The target is FliL, a flagellar protein from Nitrincola. The binder, a nanobody, meets it where a helix and neighbouring loops come together. The structures and outcomes described here all come from computer modelling and have not been checked by measurement.

Target sequence: MKLRLLLGLALILCVGQAQAQEYPGYVELKPFTTNFGQVQSGPLRFVKAEVTLQVAENGSRLDVDKHLPHIRNELVFLFLEQGERDLSTIESQSLLAQKALNSVQRLLIEETGAPQISDLFFTSLVAQ

Starting nanobody: EVQLVESGGGLVQAGGSLRLSCVASGIDISGYFIAWYRQPPGNERDWVATIAGDVTGLADSVKGRFTVSRDNAKNTLYLQMNSLEPEDTATYYCWDFLNDIWGQGTLVTVSS

Predicted complex (target, then binder):
């Protein structure tokens, strides 16, 4: 009885290992705060962002990780071009996420030869 | 079925030039991410160049010497290689990122 239970457990472990190799690749940027809008006379405006990248099926997690500082800089530059309306609704945040995805994919094509990611999510985006 | 066929490889002296072709079938290259890779003898495949829409990427080791282009009417990707060095000796492949399809490769040998 105990010997048959051990064989059943070993089979479960083998199946679990195979499934773990097919998980989707997600990379979370550390939360960051940056200015938004064009810098002019007046008070600085800030946005706090939490961003998750989905690694594409044929993408390289390592190439994404290696370029996280460049990806953050790209997002900071993108936010400098945004106004309050671009950050205020679910629809405007969705449009911004698509623009961010395109910008990051272009950066990664230029630096690594492939877009590497298939999607970009704002898991939090709060103007301060 | 997606297929990629490389051609144009051969023996060339250092400082020379060569143009490689990658002919695609089963896809329209204008809508896809196709990249050039190379595998030096006894080494792993390395990225060389990519063209995707209006974006071009080149590995640092080939910047200023290689250019990538395409001819959509011929469904063909090109790699123009100038100022060739012995270190450019490799089998050159094209790769379809979305479908994970490789060509069979074309050998480039650069003699000193």
């Amino acid at each position: 009885m105990k010997l048959r239970l051990l064989l059943g457990l070993a089979l479960i472990l083998c199946v679990g290992q195979a499934q773990a190799q097919e998980y989707p690749g997600y990379v979370e940027l550390k939360p960051f705060t940056t200015n938004f809008g064009q810098v002019q006379s007046g008070p600085l405006r800030f946005v706090k962002a939490e961003v998750t990248l989905q690694v594409a099926e044929n993408g390289s997690r390592l190439d994404v990780d290696k370029h996280l500082p460049h990806i953050r800089n790209e997002l900071v530059f993108l936010f400098l071009e945004q106004g309050e309306r671009d950050l205020s609704t679910i629809e405007s945040q969705s449009l911004l996420a698509q623009k961010a995805l395109n910008s990051v994919q272009r950066l990664l094509i230029e630096e690594t030869g492939a877009p590497q990611i298939s999607d970009l999510f704002f898991t939090s985006l709060v103007a301060q | 079925e997606v297929q990629l066929v490389e051609s144009g490889g051969g023996l060339v002296q250092a400082g020379g030039s060569l143009r490689l072709s990658c002919v695609a079938s089963g896809i329209d290259i204008s809508g896809y991410f196709i990249a050039w890779y190379r595998q030096p003898p006894g080494n792993e495949r390395d990225w060389v160049a990519t063209i995707a829409g209006d974006v071009t990427g080149l590995a640092d080791s080939v910047k200023g010497r290689f250019t990538v282009s395409r001819d959509n009417a011929k469904n063909t990707l090109y790699l123009q290689m100038n100022s060739l060095e012995p270190e450019d000796t490799a089998t050159y492949y094209c790769w379809d990122f979305l479908n994970d399809i490789w060509g069979q490769g074309t050998l480039v040998t650069v003699s000193s």

Numbering runs sequentially along each chain and follows no antibody scheme. At the start, the binder's CDR2 lies against R106, I109 and E110 on the target helix. Framework residue W47 covers target E111 to G113, F33 in CDR1 rests on target I109 and P115, and CDR3 reaches the target loop around N58. Each trial edits the parent, meaning the best design so far.

Do G57→L and N99→T improve predicted binding, or are they a liability? They are a serious liability. In the parent, G57 in CDR2 only brushes target I109 and E110, and N99 in CDR3 grazes target N58. The variant has no reliable placement on the target. Leucine adds bulk and restricts the backbone, but neither edit can be blamed individually.

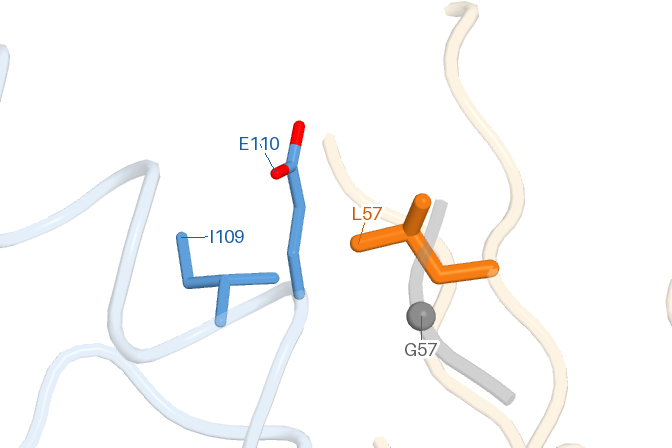
G57→L beside target I109 and E110, with old side chains in gray, new ones in orange and target residues in blue. Each close-up shows one of several predicted models, with close polar atoms joined by dashes; the discussion ignores those that don't recur across predictions.

Compare the variant carrying D54→G and T56→I with the parent: which is predicted to bind more tightly? The parent, by far. Its D54 in CDR2 forms a salt bridge with target R106, while its T56 hardly meets target E110. Glycine removes that negative charge, a plausible reason why the variant finds no convincing pose.

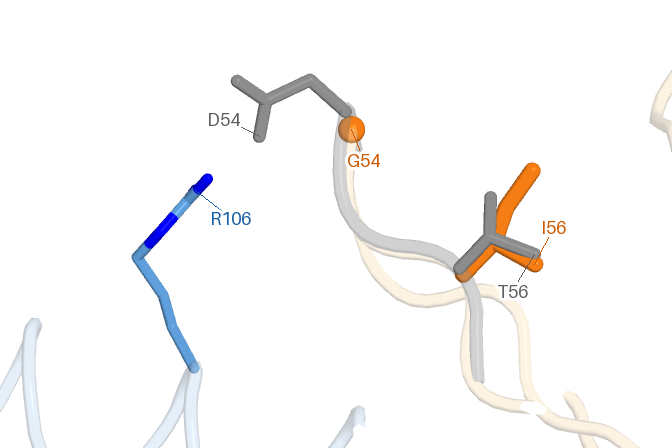
D54→G and T56→I near target R106, with the variant overlaid on the parent's pose.

Were the binder to carry V55→I and N99→T, how would it fare? Likely far worse than the parent. V55 in CDR2 nestles against target R106, I109 and E110, whereas binder N99 is peripheral. The variant's position is uncertain. Isoleucine's extra carbon may crowd the helix, though this pair cannot establish that.

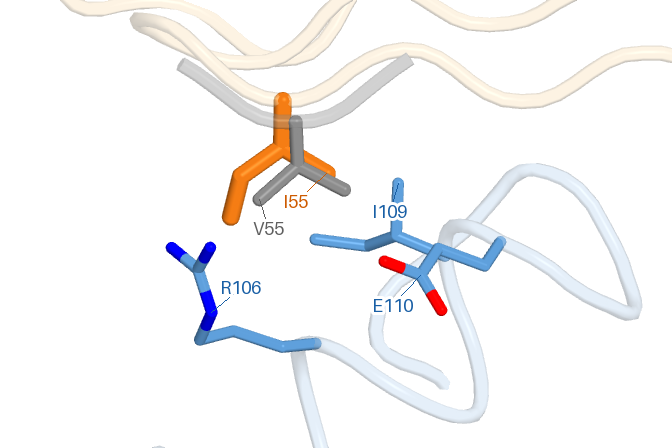
V55→I among target R106, I109 and E110, with the variant overlaid on the parent's pose.

Is the combination of A52→S, V55→A, L58→I and D100→S a gain in affinity? No, predicted affinity drops sharply, and no dependable pose remains. In the parent's CDR2, A52 and L58 skim target I109 and E110 respectively, while D100 in CDR3 leans on target N58. Alanine at binder position 55 offers the helix less nonpolar surface than valine, but any of the four edits could contribute.

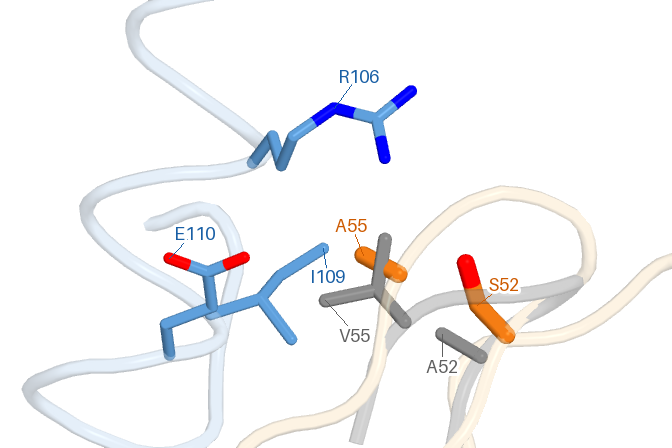
V55→A and A52→S beside target R106, I109 and E110.

What binding outcome is expected from G31→S, G53→P and G57→L? Binding is likely impaired. The parent's G31 in CDR1 and G53 in CDR2 make no lasting target contact, and its G57 makes very little. Replacing three glycines may restrict the loop shapes available, but the variant cannot be placed well enough to tell.

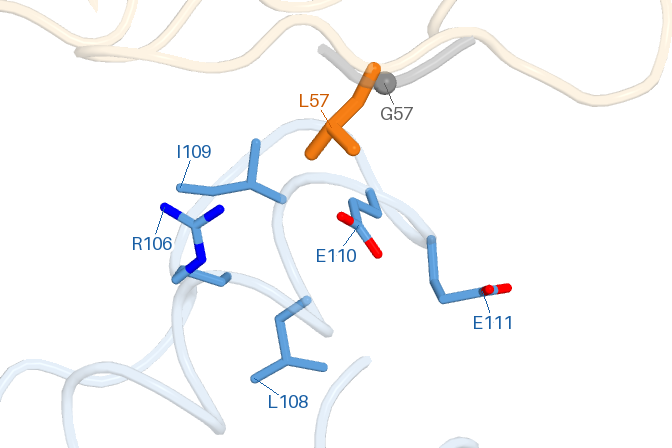
G57→L near target R106, I109 and E110, with the variant overlaid on the parent's pose.

Do T56→I and N99→T make the binder less effective? No, it is predicted to be more effective, and this variant becomes the parent. Before and after, binder position 56 just grazes target E110 and position 99 just grazes target N58, so the contacts leave the gain unexplained. Both edits appeared in earlier losing pairs, which points suspicion at their partners there.

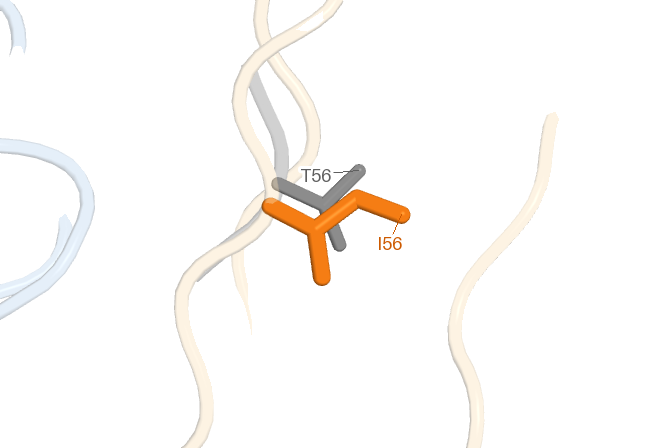
T56→I, with no target residue close enough to be drawn.

Do D54→G and V55→I together help predicted binding, or hinder it? They hinder it severely. The edits remove the salt bridge to target R106 and enlarge the neighbouring side chain that sits on target R106, I109 and E110. With both of CDR2's main holds on the helix altered, the variant has no trustworthy pose.

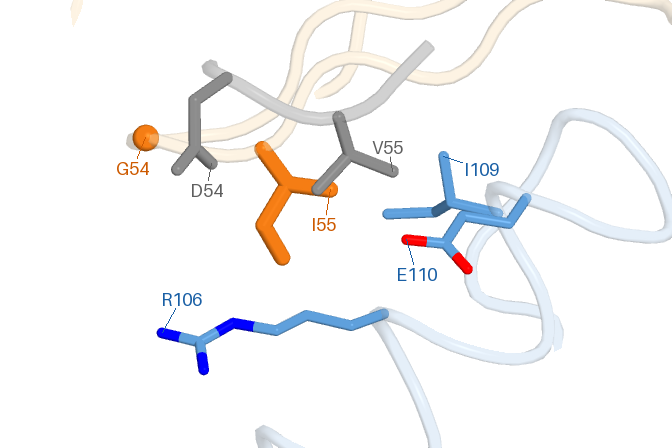
V55→I and D54→G beside target R106, I109 and E110.

Which should bind more tightly in the model, the parent or a variant with V55→I alone? The parent, by a wide margin. One added carbon is enough to cost the binder a clear placement. In this version of CDR2, valine seems to fit the space by target R106, I109 and E110 closely.

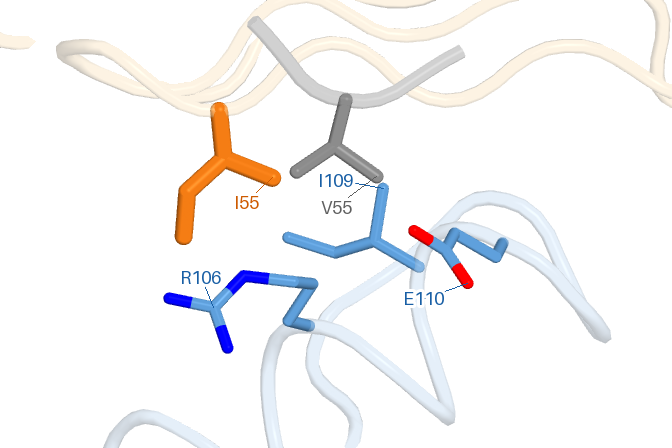
V55→I against target R106, I109 and E110.

How would the binder fare with only D54→G? Likely much worse than the parent, again without a settled pose. Glycine cannot pair with the positive charge of target R106, and it also loosens the backbone. The loop as it stands appears to depend on its aspartate.

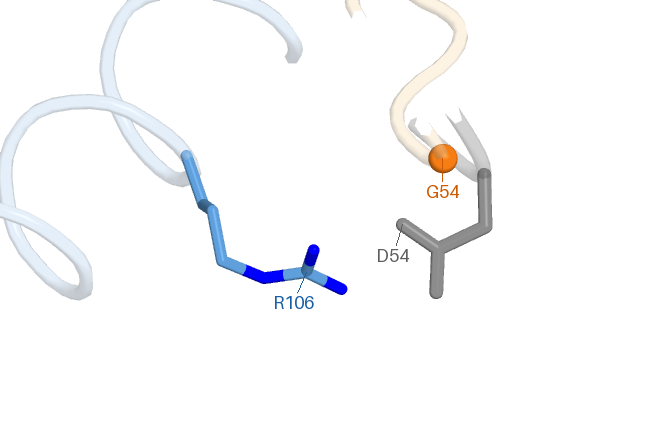
D54→G near target R106, with the variant overlaid on the parent's pose.

Do A52→G, D54→G and V55→I together raise affinity? Yes, predicted affinity improves, and all three are carried forward. Binder position 52 gives up its packing on target I109, and position 54 its salt bridge. I55 lies on target Q105, R106 and I109, leaving E110, which pairs with binder K63. Binder W47 gains target I109 and loses T112, binder W95 gains target A114, and binder T50 stops packing against target G113.

The same parent fares badly with just D54→G and V55→I, so A52→G makes the difference in this combination. Removing its methyl group may let CDR2 settle differently on the helix, with room for isoleucine and less need for the salt bridge.

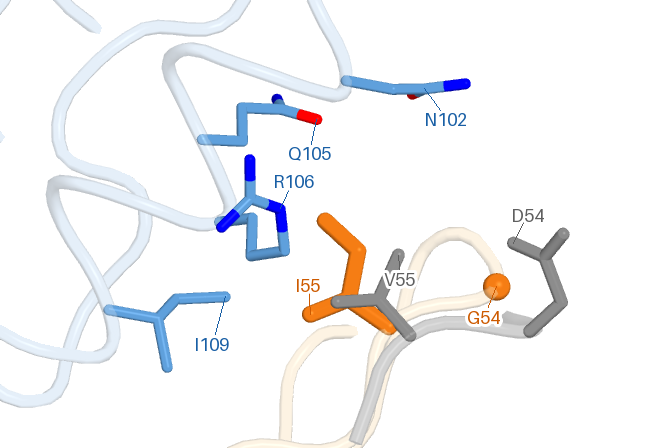
V55→I and D54→G beside target N102, Q105, R106 and I109, with the parent overlaid on the variant's pose.

What is the expected effect of G53→R, I55→P, G57→L and F97→E? Binding is likely to be badly impaired, and the model cannot place the variant reliably. The parent's G53 and G57 touch the helix only lightly, but its I55 packs firmly there. Its F97 in CDR3 spans target A56, N58, G59, A114 and P115, with a backbone hydrogen bond to N58. Charged glutamate seems a poor substitute on that largely nonpolar patch, although the four edits cannot be separated.

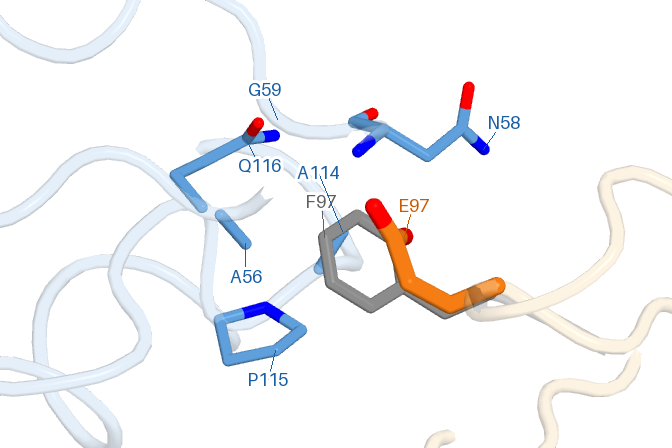
F97→E among target A56, N58, G59, A114, P115 and Q116, with the variant overlaid on the parent's pose.

Do F33→M and I55→D weaken the binder? Yes, greatly, according to the prediction, which yields no firm pose. The parent's F33 and I55 both cover target I109, and F33 also rests on target P115. Trading a flat ring for a flexible chain while placing a charge beside I109 probably disrupts this hydrophobic cluster, even with target R106 nearby to attract the aspartate.

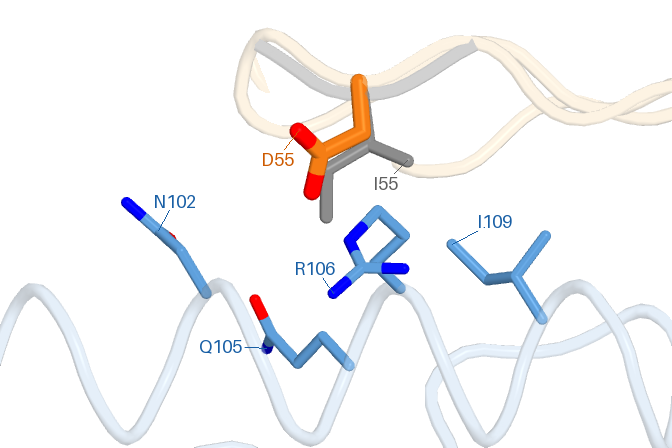
I55→D near target N102, Q105, R106 and I109, with the variant overlaid on the parent's pose.

Is D100→F an asset or a liability for predicted binding? It is a major liability. The ring keeps aspartate's contact with target N58 and adds target E57, while binder F33 gains target Q105 and binder W47 hydrogen-bonds to the backbone of target G113. However, binder F97 loses target A56 and G59, and binder W95 loses target A114. A bulky group at this polar edge seems to displace more valuable CDR3 packing.

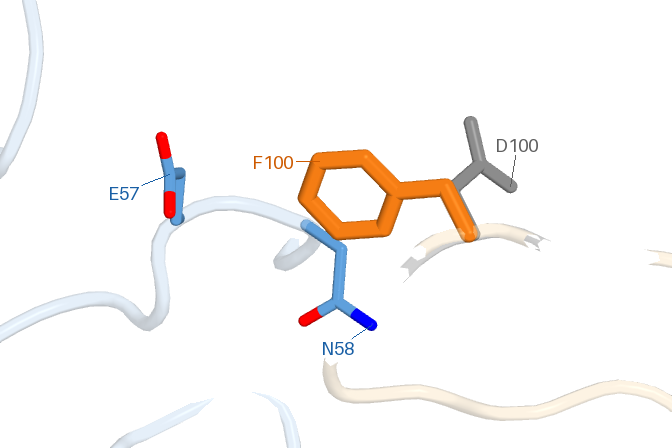
D100→F beside target E57 and N58, with the parent overlaid on the variant's pose.

Compare the L98→N variant with the parent: which is expected to bind more tightly? The variant, which becomes the new parent. L98 in CDR3 has by now only a faint contact with target N58, whereas N98 makes a backbone hydrogen bond to it, as leucine did in the starting design. Since the bond uses the main chain, asparagine probably helps indirectly, by favouring a suitable loop shape.

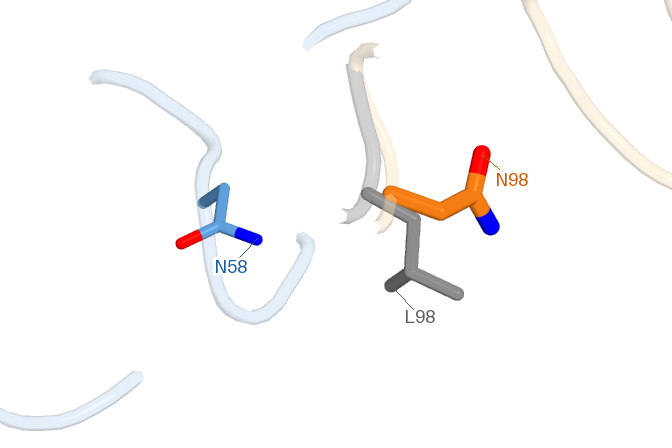
L98→N next to target N58.

Were the binder to carry F33→L, G54→D and W95→A, how would it compare? Likely far below the parent, with no credible pose. The parent's F33 covers target Q105, I109 and P115, its W95 in CDR3 rests on target A114, and its G54 only skims target R106. Shrinking two aromatic residues may hollow out the interface, and the restored aspartate may no longer suit the altered CDR2.

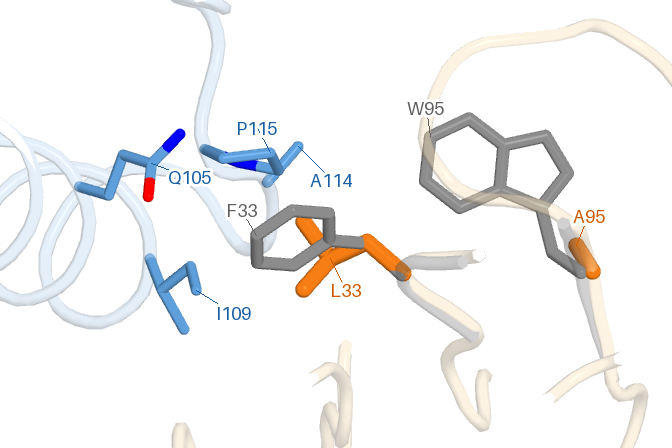
F33→L and W95→A near target Q105, I109, A114 and P115, with the variant overlaid on the parent's pose.

Do Y32→H, G53→P, G57→L and L58→E bring a gain in affinity? Yes, predicted affinity rises, and all four are kept. Binder L57 packs against target R106 and I109, where glycine merely brushed I109. Binder P53 only grazes target N102, losing glycine's backbone hydrogen bond, and binder I55 loses its contact with N102. Binder Y37 now hydrogen-bonds to the backbone of target G113, as binder T50 ceases to. Binder positions 32 and 58 make no steady target contact before or after. Leucine's added cover on the helix is a plausible contributor, but G57→L also appears in three losing variants, so the credit belongs to the combination.

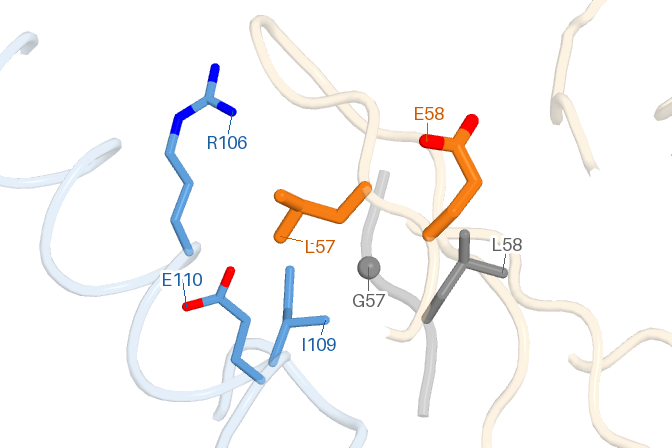
G57→L and L58→E near target R106, I109 and E110.

This last variant is the best overall, with a confidently modelled interface and much better predicted binding than the start. It carries Y32→H, A52→G, G53→P, D54→G, V55→I, T56→I, G57→L, L58→E, L98→N and N99→T.

Final nanobody: EVQLVESGGGLVQAGGSLRLSCVASGIDISGHFIAWYRQPPGNERDWVATIGPGIILEADSVKGRFTVSRDNAKNTLYLQMNSLEPEDTATYYCWDFNTDIWGQGTLVTVSS

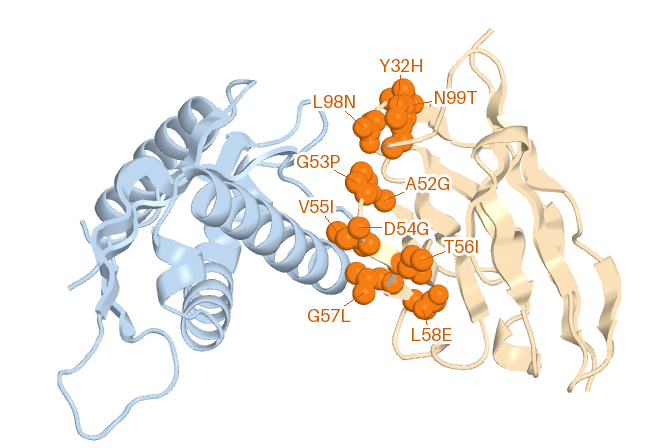
The whole final complex, with the target in pale blue, the binder in pale orange and side chains that differ from the start as orange spheres.

The predictions favour a binder that surrounds target I109 and its helix neighbours with nonpolar surface, supplied here by F33, W47, T50, I55 and L57. They also favour aromatic residues at binder positions 95 and 97, against target A114 and the patch joining A56, G59 and P115. Hydrogen bonds complete the interface: the backbones of binder F97 and N98 reach target N58, the backbone of binder G54 reaches target R106, and binder Y37 reaches the backbone of target G113.

CDR2 is best treated as a unit, since G54 and I55 are favoured only alongside G52, and without it aspartate and valine do better. The predictions argue against a bulky ring at binder position 100 and, less certainly because those edits come in groups, against shrinking the central aromatics or putting a charge at binder position 55 or 97.